The starting design is a 117-residue nanobody set against the strands and adjoining loops of a YxeA family protein, which it meets with all three CDRs and part of its framework. All structures and binding outcomes here are computational predictions, not measurements.

Target sequence: MFKDQAYTQIKGEGKLDNQHKQYEYTLPAYNEKGEEIQLTFSKFGEDQFKQGAYLRLYMKDKDGKKVVTSYEEVKKEELPDKVKEKLQATP

Starting nanobody: EVQLVESGGGLVQPGRSLTLSCAASGSIDSFIVMGWYRQAPGKQRELVAAIRGDKTVYADSVKGRFTISRDNAKNSIYLQMNSLRPEDTALYYCARWHPAGGTDTYWGQGTQVTVSS

Predicted complex (target, then binder):
């Protein structure tokens, strides 16, 4: 079974969730076809992602919505071509 | 379904030590965070310590005194509490959550720690 994937670039600070000691991000992400979805995920710890970092987000359907189940930092070269186009066009 | 079972609480004198244990059912992947929270009467529940892999965080009030650890083979976390103070008196909860999203926070039933002369 293939997991659904999307890619995002860290732009802007995460929102501190002090109760779990983590930072929450809500960002546009793009699948390999360049289709946009807004996704929410958090980074555990008191440190944020580096600005400009690229992430591959894995997700699943839950109650009719896509939810992130895991992620990993990737290099720009690992991005699908359509994703690179979309991320360069996003402010 | 995840179940969390805490143990190790009790009544101790100030300056002494206790070790709390929490055994989890279900699988633990690399994104799962486990941790300890505490709640004293009339206060909000607060994070004491949490761990994901080798990364740990602590409340300022316990840094240098408490140590969280994880034993993946036993699917368990521990809280070593040294130099206990009366203000550490609380109901201590084990918790488990997934920071990436998609799961709720799971809570144990709690274990009481009382630090008193």
């Amino acid at each position: 079974m293939f997991k659904d994937q999307a890619y995002t670039q860290i732009k802007g600070e995460g929102k501190l969730d002090n109760q779990h000691k983590q930072y929450e991000y809500t960002l546009p992400a793009y699948n390999e076809k360049g289709e946009e979805i807004q996704l929410t995920f958090s980074k555990f710890g008191e440190d944020q992602f580096k600005q400009g970092a690229y992430l591959r987000l894995y997700m699943k359907d839950k109650d009719g919505k896509k939810v992130v189940t895991s992620y990993e930092e990737v290099k720009k070269e690992e991005l699908p071509d359509k994703v690179k186009e979309k991320l360069q066009a996003t402010p | 379904e995840v179940q969390l079972v805490e143990s190790g609480g009790g009544l101790v004198q100030p300056g002494r030590s206790l070790t709390l244990s929490c055994a989890a059912s279900g699988s633990i992947d690399s994104f799962i965070v486990m941790g300890w929270y505490r709640q004293a009467p009339g206060k909000q529940r607060e994070l004491v310590a949490a761990i994901r892999g080798d990364k740990t965080v602590y409340a300022d009030s316990v840094k240098g005194r408490f140590t969280i650890s994880r034993d993946n083979a036993k699917n368990s976390i521990y809280l070593q509490m040294n130099s206990l103070r009366p203000e550490d008196t609380a109901l201590y909860y084990c918790a488990r959550w997934h920071p990436a999203g998609g799961t709720d926070t799971y809570w144990g039933q709690g274990t009481q720690v009382t630090v008193s002369s």

Residues are numbered sequentially along each chain, not by an antibody scheme. The nanobody's Val33, Ala50, Arg52, Lys55, Val57 and Trp97 gather around the target's Phe44. In CDR1, Phe31 rests on target Ser70 and Tyr71. In CDR3, Pro99 forms a backbone-to-backbone hydrogen bond with target Ser42, and Ala100 lies against target Val68 and Thr69. Framework residues Tyr37 and Leu47 meet target Gln19 and Lys21. Each candidate is made from the best design so far, called the parent.

Applied to the parent, T105R in CDR3 is predicted to be roughly binding-neutral. Arginine keeps threonine's hydrogen bond to target His20 and adds packing against the ring. The nanobody's Tyr37 and Leu47 also gain contact with His20, but its Trp97 loses contact with target His20 and Gln22. Gains and losses appear to cancel, and Thr105 stays.

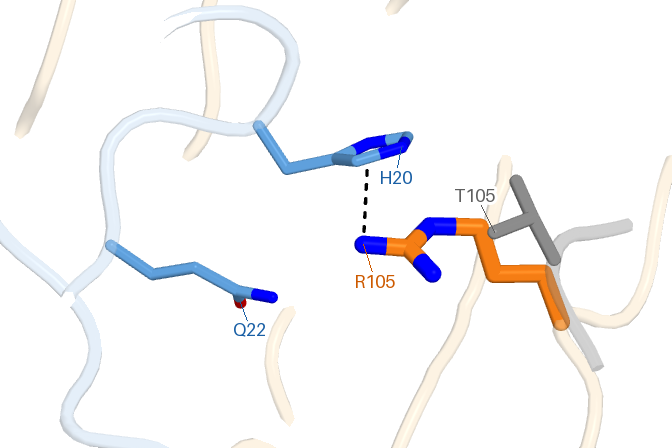
T105R beside target His20 and Gln22, with the old side chain gray, the new one orange and target residues blue. These views use one predicted model apiece and draw its polar contacts as dashes; the description keeps to bonds found in a majority of the models.

The CDR1 substitution F31M is classed as about neutral for predicted affinity. Methionine keeps the packing against target Tyr71 while giving up Ser70. A flexible nonpolar chain seems an adequate stand-in for the ring, but the parent is retained.

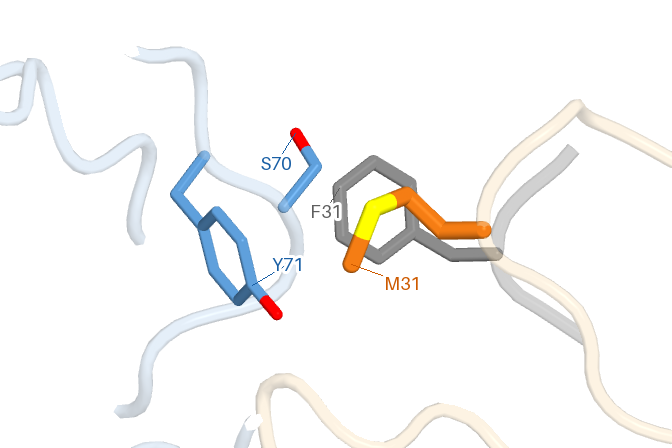
F31M beside target Ser70 and Tyr71.

The expectation for W97H in CDR3 is weaker binding. Tryptophan spans target His20 and Phe44 and hydrogen-bonds to Gln22, whereas histidine keeps only the His20 contact. The smaller ring probably cannot bridge these partners, and it is not adopted.

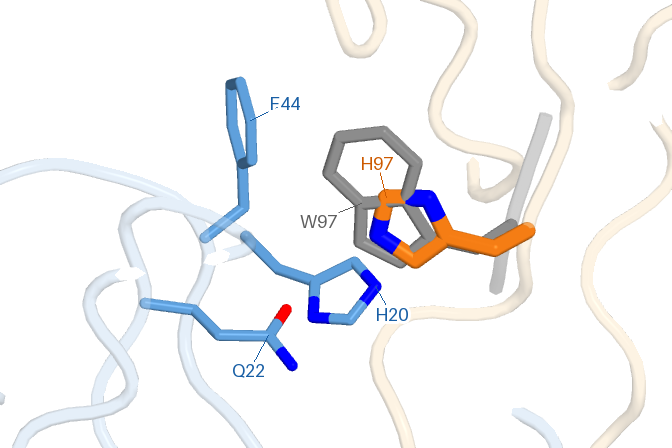
W97H among target His20, Gln22 and Phe44.

With G101T and D104E together in CDR3, the modelled grip on the target tightens. Thr101, like the glycine before it, only brushes the target near Val68. Glu104 forms a salt bridge with target Lys62, where aspartate had no steady contact. The extra methylene may help the charges meet, although neither substitution is tested alone. This candidate becomes the parent.

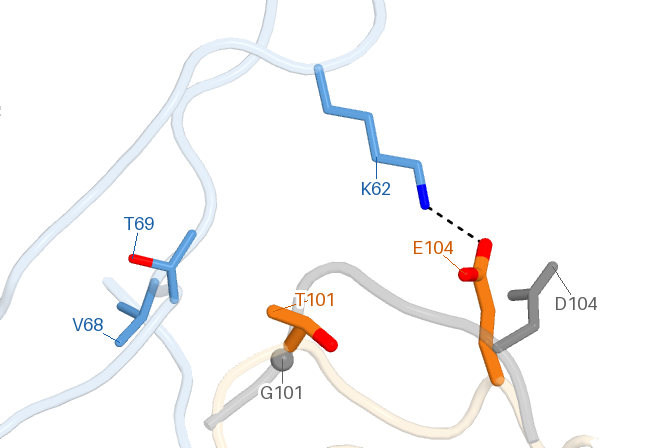
G101T and D104E with target Lys62, Val68 and Thr69.

Think of S30R in CDR1 with T101P in CDR3 as a predicted downgrade to binding. Arg30 only grazes target Tyr71, while Pro101 settles on a different patch of the target, at Glu24, Thr40 and Phe41. The nanobody's Trp97 leaves target Phe44, and its Pro99 trades the backbone pairing with target Ser42 for other hydrogen bonds. A rearranged CDR3 may be the cost, and the pair is dropped.

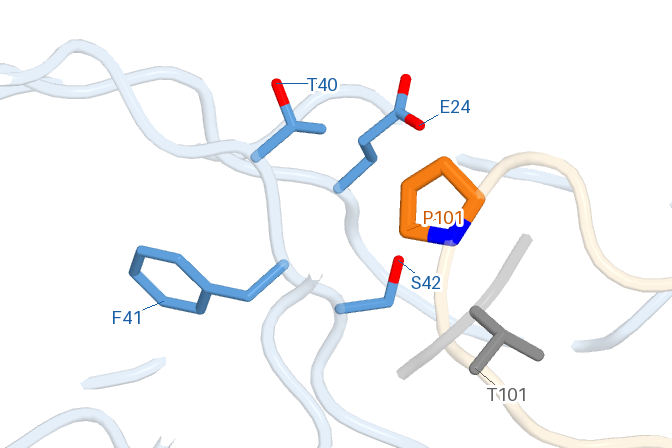
T101P near target Glu24, Thr40, Phe41 and Ser42, with the old binder laid onto the new pose.

Introduced into the parent, I51Y in CDR2 with A100I in CDR3 strongly disfavors predicted binding. Position 51 hardly meets target Phe44 with either side chain. Ile100 adds target Ser70 to the Val68, Thr69 and Tyr71 that alanine touches in this parent, but the nanobody's Pro99 and Lys55 lose their hydrogen bonds to the target backbone. Extra bulk may displace these neighbors, though the blame cannot be assigned to one substitution. Neither is kept.

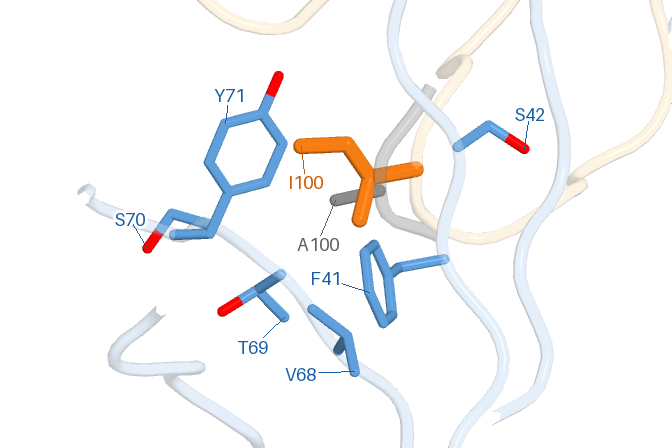
A100I with target Phe41, Ser42 and Val68 through Tyr71.

F31I is classed as strongly affinity-reducing in the prediction. Isoleucine still touches target Ser70 and Tyr71 and even adds Thr69, but the nanobody's Trp97 comes off target Phe44. Since methionine is tolerated here, branching close to the backbone is a likelier problem than lost aromaticity. Phe31 stays.

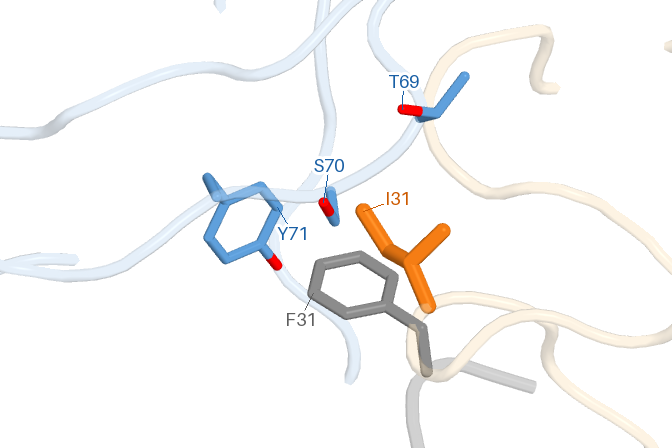
F31I beside target Thr69, Ser70 and Tyr71.

T103A in CDR3 is expected to leave binding about unchanged. Threonine only skims target Asp17 and His20, and alanine makes no lasting contact, so there seems little to lose. The parent stands.

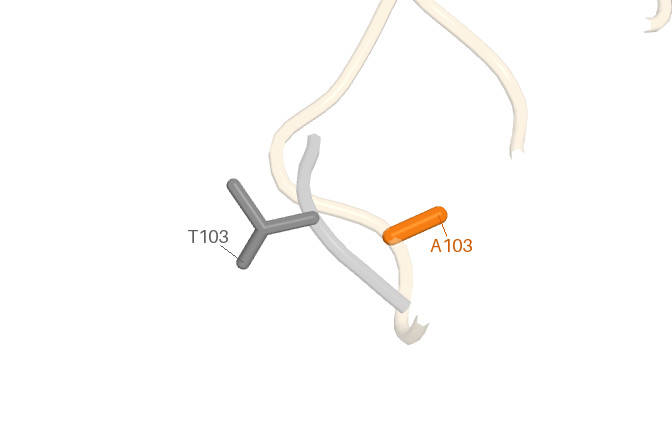
T103A, with the old binder laid onto the new pose and no target residue near enough to draw.

The computed grip of the A100Q candidate loosens. Glutamine exchanges target Tyr71 for Phe41 and hydrogen-bonds to the backbone of target Ser42, while the nanobody's Pro99 loses both its packing and its backbone bond there. The new polar contact appears to displace a more useful one, and alanine is retained.

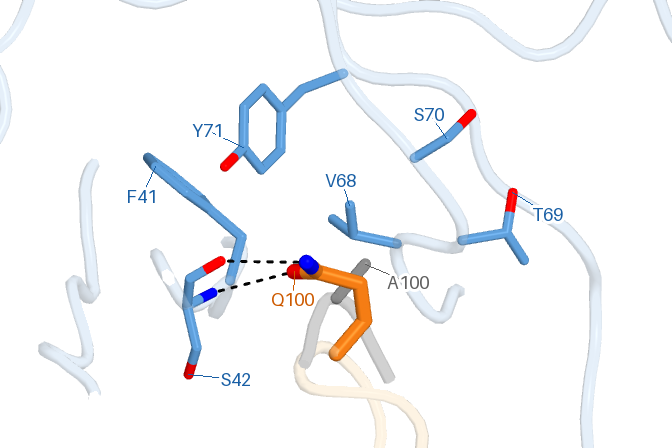
A100Q with target Phe41, Ser42 and Val68 through Tyr71.

F31S amounts to a downgrade in predicted binding. Serine makes no steady contact where phenylalanine covers target Ser70 and Tyr71. It is probably too small and polar for this patch, and is not carried forward.

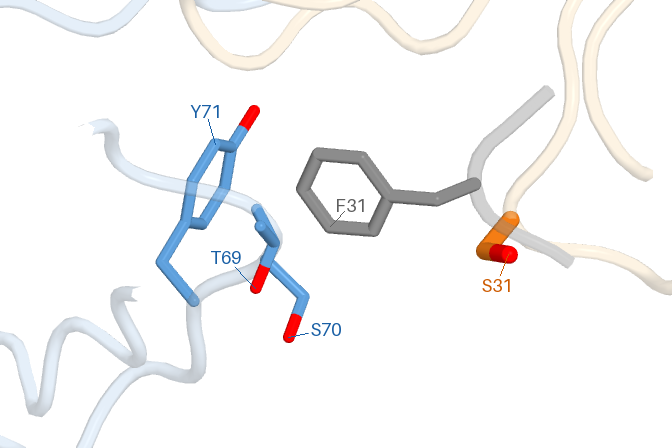
F31S beside target Thr69, Ser70 and Tyr71.

Applied to the present parent, which carries Thr101 and Glu104, W97H strongly disfavors modelled binding. This time histidine keeps the hydrogen bond to target Gln22 but loses the packing on His20 and Phe44, and the nanobody's Thr105 also releases His20. Both histidine candidates lose Phe44, which suggests that the breadth of the indole matters. Trp97 stays.

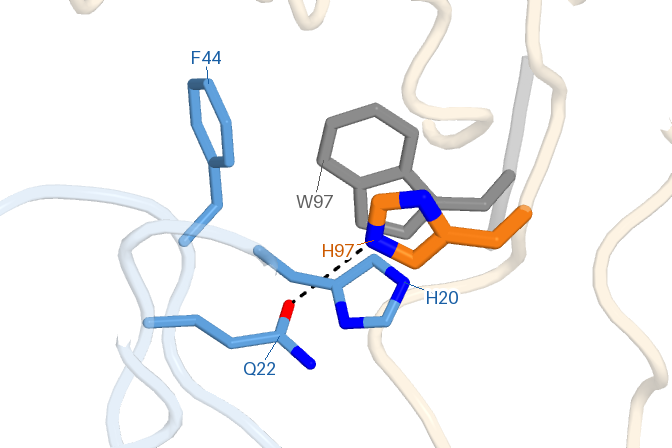
W97H with target His20, Gln22 and Phe44.

The CDR2 substitution R52K is predicted to fall in the affinity-neutral class. Lysine lies against target Phe44 as arginine does, offering a similar aliphatic stem and the same charge. The parent is unchanged.

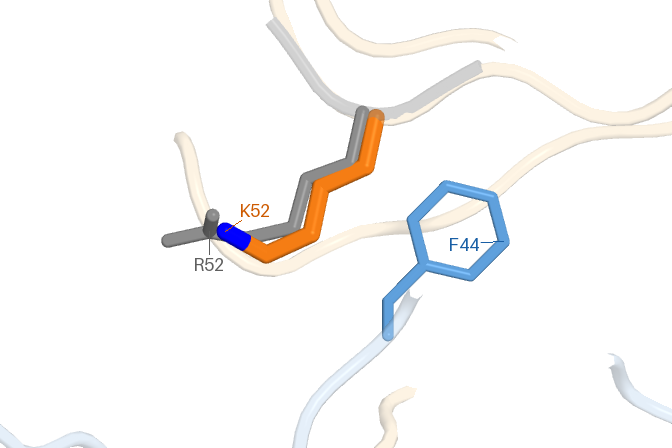
R52K beside target Phe44.

V33I in CDR1 combined with I51Y is expected to weaken binding greatly. No reliable pose emerges, so there are no new contacts to explain the result. In the parent, Val33 presses on target Phe44 and Ile51 scarcely reaches it. Tyr51 appears in both this candidate and the poorly faring A100I pair, making it suspect, but it is never tested alone. Both substitutions are discarded.

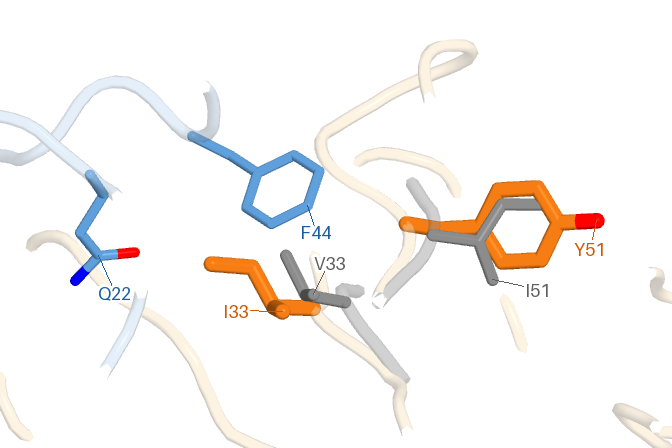
V33I and I51Y near target Gln22 and Phe44, with the variant laid onto the earlier design's pose.

With E104D and T105I in CDR3, the predicted grip loosens. Asp104 still forms the salt bridge to target Lys62, so that contact does not strictly require glutamate. Ile105 lacks threonine's hydroxyl and loses the hydrogen bond to target His20, a plausible cause that this pair does not isolate. The parent is kept.

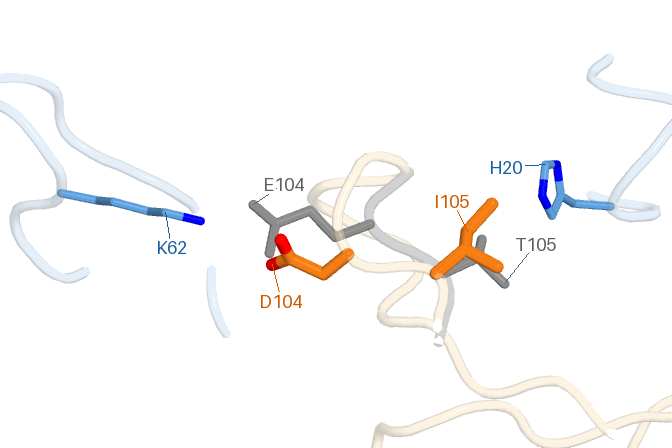
T105I and E104D with target His20 and Lys62.

Think of R52Q as a predicted upgrade to binding. Glutamine rests on target Phe44 just as arginine and lysine do, so the contacts do not explain the gain. One possibility is that a neutral side chain costs less than a positive one to bury here. This candidate becomes the parent.

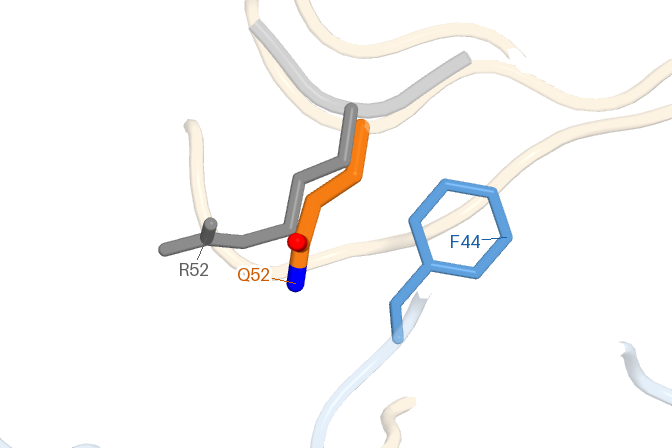
R52Q beside target Phe44.

Applied to that parent, A100P favors predicted binding and is carried forward. Proline keeps target Val68 and Tyr71 and exchanges Thr69 for Ser70. Beside it, Pro99 gains packing on target Gln22, and Thr101 gains a hydrogen bond to the backbone of target Val68. Unlike the isoleucine and glutamine candidates, this one preserves the backbone pairing of Pro99 with target Ser42. The compact ring may hold the loop in a shape that suits these strands.

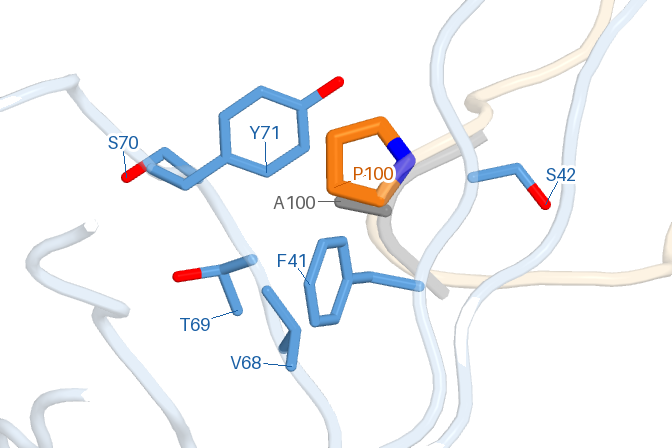
A100P with target Phe41, Ser42 and Val68 through Tyr71.

The best design overall carries R52Q, A100P, G101T and D104E. It is predicted to bind far better than the starting nanobody, and its interface is modelled with confidence.

Final nanobody: EVQLVESGGGLVQPGRSLTLSCAASGSIDSFIVMGWYRQAPGKQRELVAAIQGDKTVYADSVKGRFTISRDNAKNSIYLQMNSLRPEDTALYYCARWHPPTGTETYWGQGTQVTVSS

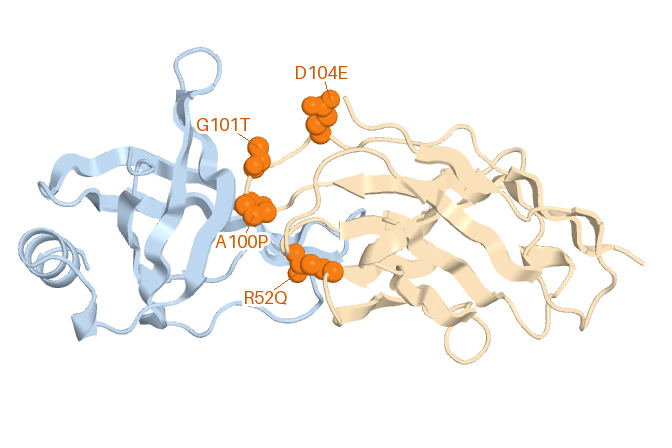
The whole final complex, with the target pale blue, the nanobody pale orange and the side chains that differ from the start as orange spheres.

Against this target, the predictions favor a binder that surrounds Phe44, here with nanobody residues Val33, Ala50, Gln52, Lys55, Val57 and Trp97. They prefer a broad indole at position 97, reaching target His20 and Gln22 as well, and neutral glutamine over a positive residue at 52. At position 31, phenylalanine or methionine suits target Tyr71.

In CDR3, they favor Pro99 paired with the backbone of target Ser42, a compact proline at 100, Thr101 bonded to the backbone of target Val68, and a side chain at 105 that can hydrogen-bond to target His20. Glu104 is less certain, since it arrives together with Thr101 and its salt bridge is not among the final contacts. The predictions disfavor isoleucine or serine at 31, histidine at 97 and glutamine at 100. Paired substitutions also cast doubt on tyrosine at 51, proline at 101 and isoleucine at 33, 100 or 105. Throughout, they favor keeping the packing on target Phe44 and the backbone pairing with target Ser42 over gaining new contacts at their expense.